# Tuning a minibinder against a Methanosphaera endonuclease

The target is an endonuclease from an unclassified Methanosphaera, possibly just one domain of it.

Target sequence: MEEKAMVDKGNYCIVIEVKEDCDIRIGARGIVHFTSGYYVYVGSALNSLSKRIERHLSDSKRKHWHADYLLLNKNTQIMEVIYTYCTKKIECSIACEILKSSDDYIELFGCSDCNCISHLYYFREYCDAIKSSIASYEKNSYKAYTYLSPHTYGRNSQTHQESME

Starting binder, 87 residues: MDEAEKELERRSKNFLEDFSEEERKIVMKELLKFLRKVKDTNDKEEVKKAVEEFVEKMAEKLPERAPILELFVHLVAYFFVYRRINQ

The predicted pose of the binder on its target:
């Protein structure tokens, strides 16, 4: 990255908990089964990273993309957002690295305009989802920015996991 | 300083790593002001207005950083407030 300033462009991973096994309607794709656990959704935003992340966090948006159907479902919860600033669209490279450590994936999720097998990868363990996402940016020579949940998730299903500090 | 405010400071360390000491002080002051306004509210419109005030203040004080601070305050709003309201 240049020293001038961080630009509002980049790539992101959203770490999503699916609380219980469920079936969710994903637009025209129809009903998709989700095993409980953690999913990493990979995307990019070369116009405005902040606006794209804001939209993903919102509960008052129209369902347009595959991710919208997943994120608006009450059985899901965003656990962390991991992102990097760059002017290149590297989401397929990031997805490729995450695939290597993932336990499974949802075939062709969010892949209408690319050759990736998926942009949504499954992990049994929260810490593995976090580690894989961070490593995917670092292996591509980008700094991974992380935001830890202010509520420690150890009240029922969490261990003593800390994101990178 | 209460537990939520301490957590916000801890979460912000990584984000602010590349900011100058003066910039970090300005940002943390305004982030804590934001959190104090909204941490106990159930009114989503109050949260939205507080986000807009933060973004406006950052555009005034730190214009070159303002877009990335907008991203960060949305994350703060989501994890510290909206998740509680939406329960």

None of these binders has been made or tested; all structures and binding effects are computed.

The binder rests mainly on its fourth helix. Pro67 and Ile68 meet the target near Met6, Asp8 and Tyr85, while Leu71, Leu75, Tyr78 and Phe79 cover a largely hydrophobic surface formed by a target helix and neighboring strands. Binder Arg11, on the first helix, lies against target Tyr147. Salt bridges link binder Asp18, Lys44 and Glu70 to target Lys143, Asp59 and Lys51, respectively.

Each candidate is built from and compared with the reference, the best design up to that point.

## 1. P67I

In the P67I variant, the interaction with the target is predicted to strengthen. On the fourth helix, Pro67 touches only target Asp8, whereas isoleucine also reaches Met6 and Val7. The branched hydrophobic side chain probably covers this loop more fully. Binder Phe15 also gains a contact with target Tyr145. This candidate becomes the reference.

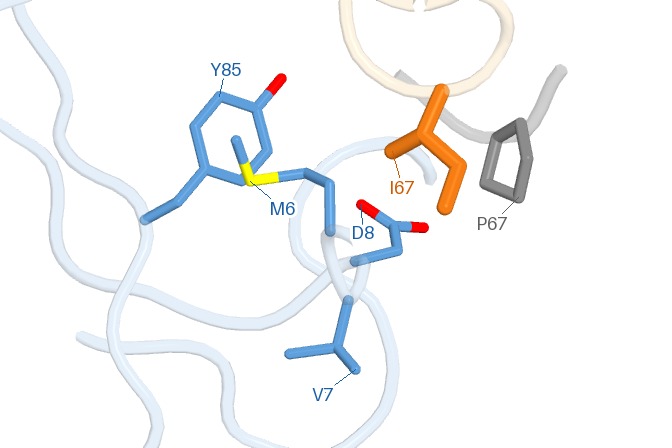
P67I near target Met6, Val7, Asp8 and Tyr85, with the old side chain gray, the new one orange and target residues blue. The close-ups each come from a single predicted structure, whose polar contacts are dashed; the text goes by what most predictions agree on, which may be fewer bonds.

## 2. K44V

In the modelled complex, the K44V variant binds far less favorably than the reference, with no reliable placement on the target. Lys44, on the third helix, only grazes target Asp59 in the reference, although they form a salt bridge in the starting design. Losing a positive charge near that aspartate may matter, but so faint a contact hardly explains so large a drop. Lys44 stays.

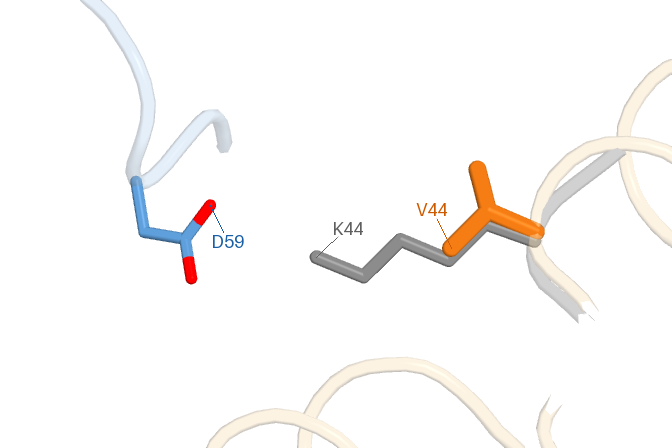
K44V near target Asp59, overlaid on the reference pose.

## 3. R11L/E17D/I68N

With R11L/E17D/I68N, the predicted association deteriorates sharply, and no dependable binding mode emerges. In the reference, Arg11 lies along target Tyr147, Leu148 and Ser149, Ile68 rests against Met6 and Tyr85, and Glu17 has no lasting partner. Leucine lacks arginine's reach and asparagine offers less nonpolar surface than isoleucine, so either could contribute. All are discarded.

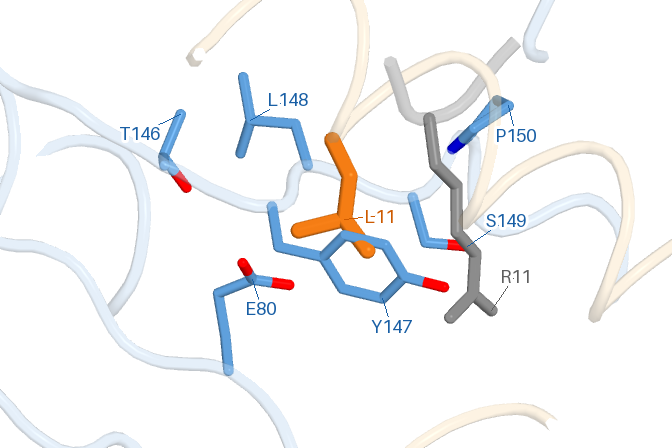
R11L beside target residues Thr146 to Pro150, overlaid on the reference pose.

## 4. E7D/I68S/L71F

In the E7D/I68S/L71F variant, the computed interaction is greatly weakened and the binder's position becomes uncertain. Binder Leu71 normally nestles among target Leu49, Ser50, Ile53 and Tyr83, where a rigid phenyl ring may fit poorly. Serine offers little to target Met6 and Tyr85, and aspartate might fall short of Glu7's hydrogen bond to target Ser149. The effects cannot be separated, and the reference stands.

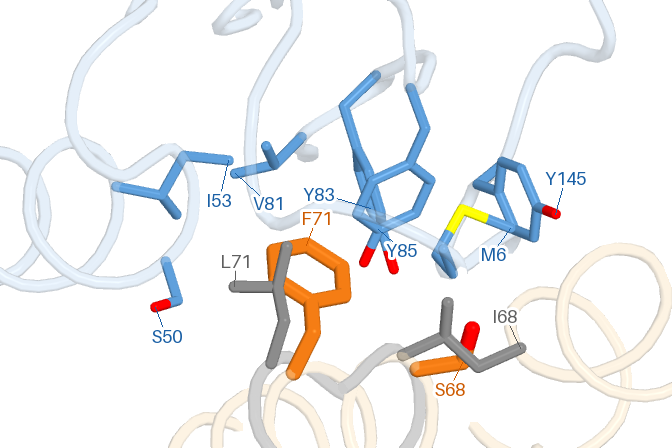
L71F and I68S near target Met6, Ile53, Tyr83 and Tyr85, overlaid on the reference pose.

## 5. E7H/Y78I/R83H

The E7H/Y78I/R83H variant is predicted to bind much less favorably than the reference and finds no convincing orientation. Binder Tyr78 had covered target Leu57 and Ile78, while Arg83 had leaned on Gln77 and hydrogen bonded to the Ile78 backbone. Shorter side chains may fail to span these gaps, and Glu7's bond to target Ser149 is also at stake. Nothing is kept.

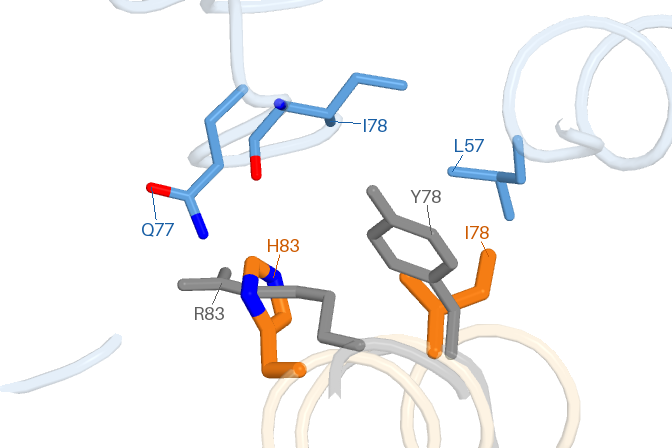
Y78I and R83H near target Leu57, Gln77 and Ile78, overlaid on the reference pose.

## 6. R10Q/R11Y/N14Y

With R10Q/R11Y/N14Y, the modelled association worsens greatly, and the binder adopts a different pose. Arg10 and Arg11 had held the first helix against target residues Tyr147 to Pro150; their replacements make no stable contact. Asn14 had only brushed target Ala144 and Thr146, whereas Tyr14 meets Cys127 and hydrogen bonds with Asp128 and Lys131. These new contacts evidently do not compensate, and the candidate is dropped.

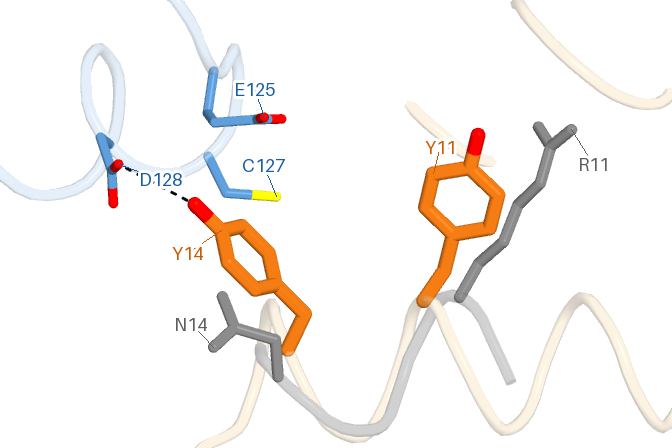
R11Y and N14Y with target Glu125, Cys127 and Asp128, the old binder overlaid on the new pose.

## 7. R11P/D18E/Y78F

In the R11P/D18E/Y78F variant, the interaction is expected to be far weaker, with no trustworthy bound arrangement. Proline removes Arg11's long side chain and may distort the first helix. Glutamate keeps the charge of loop residue Asp18 but could alter its pairing with target Lys143, while phenylalanine retains the ring that meets target Leu57 and Ile78. Proline is a plausible but unproven culprit. The reference is unchanged.

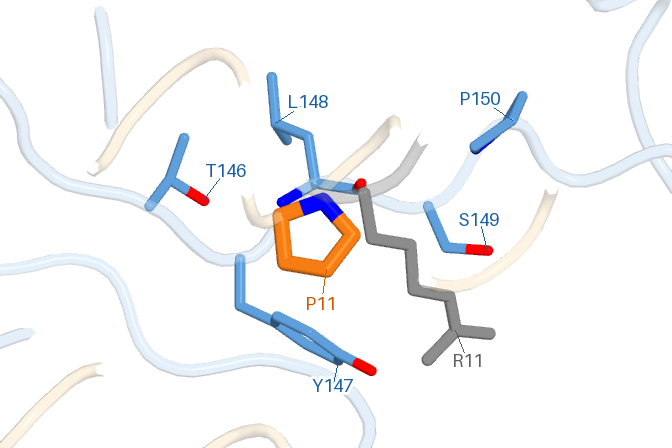
R11P beside target residues Thr146 to Pro150, overlaid on the reference pose.

## 8. E7M/F15Y/I67L

In the computed complex, the E7M/F15Y/I67L variant binds far less favorably, and its placement is unresolved. Methionine cannot reproduce Glu7's hydrogen bond to target Ser149. Tyrosine adds a hydroxyl where Phe15 meets target Tyr145, and leucine changes the branching presented to Met6, Val7 and Asp8. The contacts do not reveal which change matters, and none is retained.

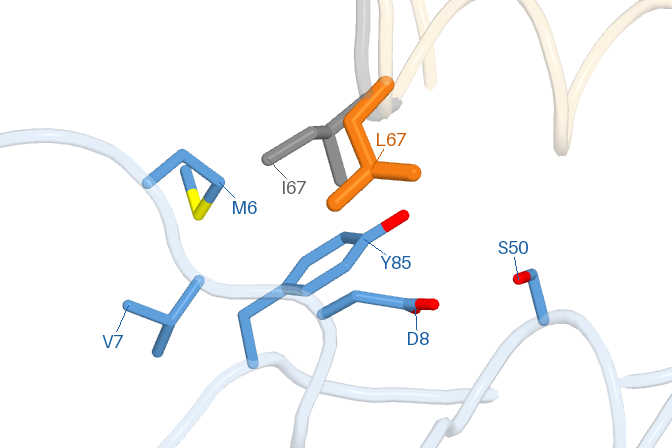
I67L near target Met6, Val7 and Asp8, overlaid on the reference pose.

## 9. R11V/I68L/L71Q

With R11V/I68L/L71Q, the predicted association falls off steeply, leaving no well-defined complex. Glutamine puts a polar amide into Leu71's mostly hydrophobic site by target Leu49, Ile53 and Tyr83, where burial could be costly. Valine also lacks Arg11's reach, and leucine reshapes the contact with target Met6 and Tyr85. The candidate is set aside.

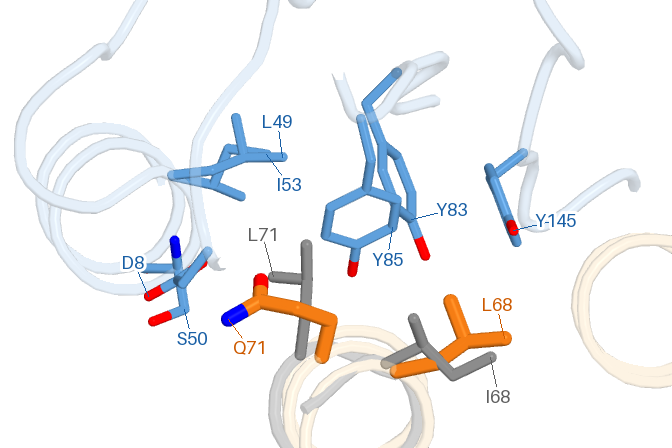
L71Q and I68L near target Leu49, Ile53, Tyr83 and Tyr85, overlaid on the reference pose.

## 10. V51K/I68Q/H74M

In the V51K/I68Q/H74M variant, the modelled interaction is strengthened. Val51, on the third helix, had no regular partner, but lysine reaches target Glu54 to form a salt bridge. Met74 gives up histidine's hydrogen bond to Glu54, yet still lies against it and adds Ile53. Gln68 keeps the contacts with target Met6 and Tyr85, so this site can accept a polar residue.

Binder Phe15 loosens from target Tyr145. The new charge pair and wider packing may outweigh the losses, though no substitution is tested alone. All three enter the reference.

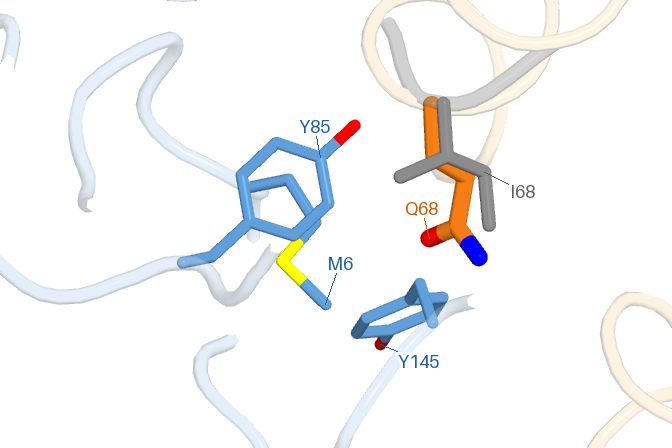
I68Q near target Met6, Tyr85 and Tyr145.

## 11. E7Q/K13E/F80M

The E7Q/K13E/F80M variant is predicted to bind about as favorably as the reference. Position 7 loses a glancing contact with target Pro150, while Glu13 forms a hydrogen bond to His151 that lysine did not. Met80 takes over phenylalanine's packing against target Tyr147, joined by binder Val76. These exchanges bring no clear net gain and are not adopted.

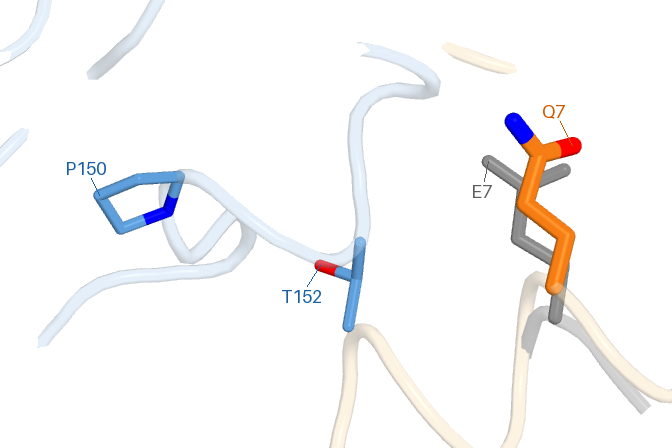
E7Q near target Pro150 and Thr152.

## 12. R11E/F15Y/I67M

With R11E/F15Y/I67M, the computed association deteriorates severely, and the binder has no credible docking position. Glutamate shortens Arg11 and reverses its charge beside target Tyr147 to Ser149. Methionine replaces the branched Ile67 at the target's Met6 to Asp8 loop, and Phe15, now only lightly engaged, gains a hydroxyl. Arg11 again looks important, but the cause is not isolated. The reference remains.

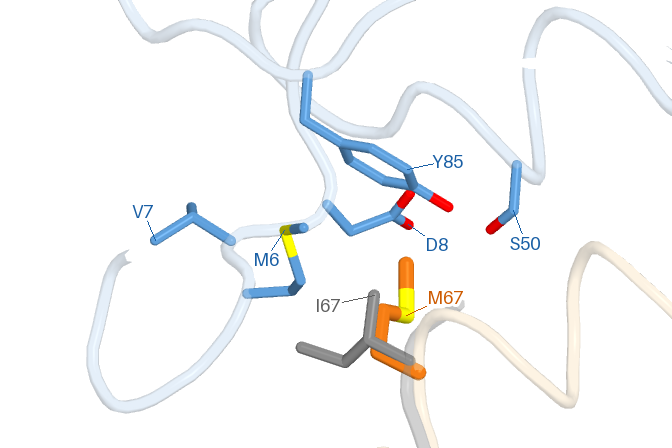
I67M near target Met6, Val7 and Asp8, overlaid on the reference pose.

## 13. K13R

In the K13R variant, the predicted interaction is preserved. Lys13, on the first helix, has no persistent partner, while arginine reaches target Pro150 with the same charge. Binder Val76 gains target Tyr147, but Ile67 loses Val7. The changes appear to balance, and lysine stays.

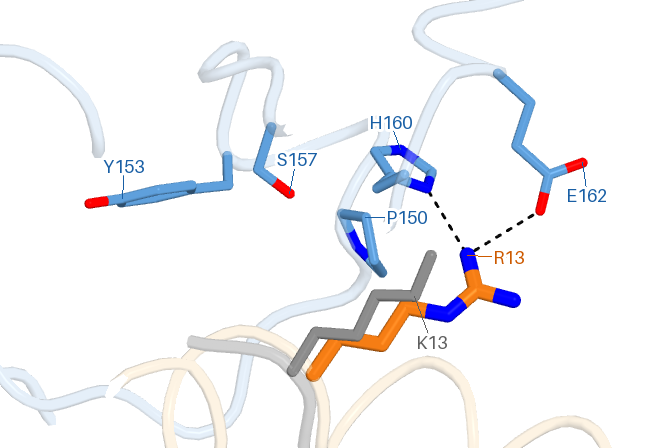
K13R near target Pro150, Tyr153 and His160.

## 14. E7Q/E60K/M74K

In the modelled complex, the E7Q/E60K/M74K variant binds more favorably than the reference. Lys74 gives up methionine's contact with target Ile53 but still lies along Glu54, now adding a salt bridge to it and a hydrogen bond to Ser50. A long chain with a charged tip seems well suited here.

Position 7 still just skims target Pro150, and position 60 remains without a steady partner. Elsewhere, binder Arg11 gains target Pro150 and Lys44 pairs with Asp59. Lys74 offers the clearest explanation, although the binder's more positive overall charge could also help. All three substitutions are carried forward.

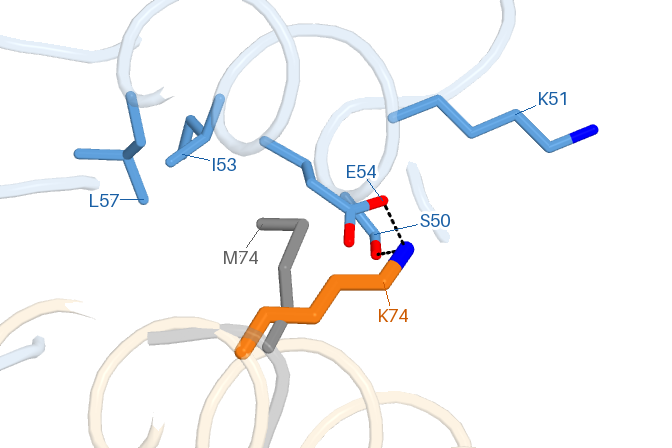
M74K near target Ser50, Ile53 and Glu54.

## 15. Q7E/Q68P/F80M

With Q7E/Q68P/F80M, the predicted association holds. Pro68 maintains glutamine's contacts with target Met6 and Tyr85. Position 7 trades a faint contact with target Pro150 for one with Ser149, and Met80 brushes Tyr147, which Phe80 no longer engages. Binder Arg11 and Asn14 gain hydrogen bonds to the target backbone at Tyr147 and Thr146, without a clear overall benefit. The reference is kept.

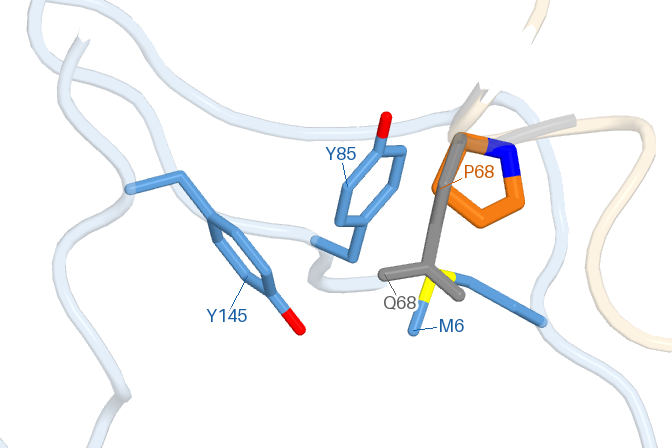
Q68P near target Met6, Tyr85 and Tyr145.

## 16. R83Q

In the R83Q variant, the computed interaction is greatly weakened and the pose shifts. Arg83 had rested against target Gln77; glutamine instead hydrogen bonds to the backbone of Ile78. Binder Arg11 loses target Pro150, and Lys74 loses its bond to Ser50. Arginine's length or charge may therefore help seat the whole binder. Arg83 stays.

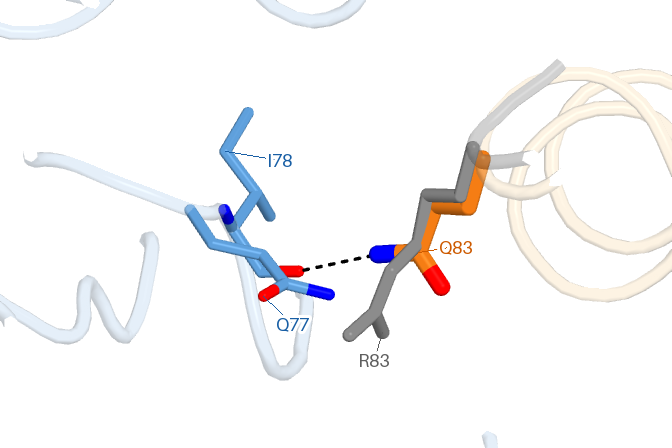
R83Q near target Gln77 and Ile78.

## What this target wants from a binder

The best design is candidate 14, which carries E7Q/V51K/E60K/P67I/I68Q/H74K relative to the start. It is predicted to bind far better than the starting design, with a confidently modelled interface.

Final sequence: MDEAEKQLERRSKNFLEDFSEEERKIVMKELLKFLRKVKDTNDKEEVKKAKEEFVEKMAKKLPERAIQLELFVKLVAYFFVYRRINQ

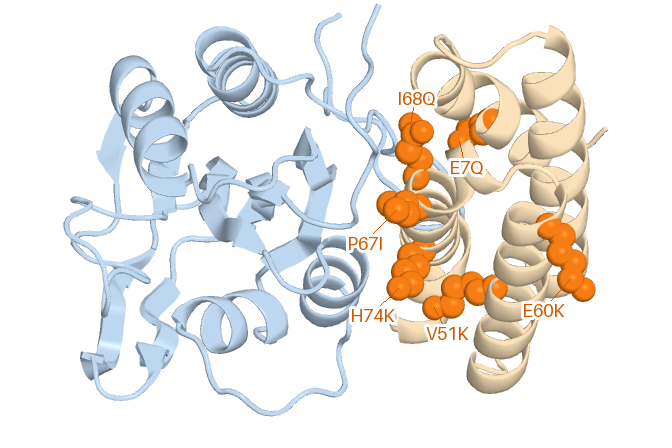
The final complex, with the target pale blue, the binder pale orange and side chains that differ from the start as orange spheres.

The predictions favor a hydrophobic face on the binder's fourth helix. Ile67 covers target Met6 to Asp8 and is the only gain traced to a single substitution. Leu71 fits by target Leu49, Ile53 and Tyr83, Leu75 by Val81 and Tyr83, and the aromatic Tyr78 and Phe79 span Leu57 and Ile78 to Glu80. Position 68 is more permissive: isoleucine, glutamine and proline all occur in well-placed designs, though asparagine, serine and leucine appear only in poor combinations.

Around this face, the predictions favor long, positive side chains: binder Lys51 and Lys74 at target Glu54, Lys44 at Asp59, Arg83 at Gln77, and Arg11 along Leu148 to Pro150. Binder Asp18 supplies a negative partner for target Lys143.

The clearest changes to avoid are K44V and R83Q, each predicted to be very costly alone. Replacing Arg11, Phe15, Leu71 or Tyr78 also looks risky, though that evidence comes only from combined substitutions. Extra contacts at the rim, such as those from position 13, bring no clear predicted gain.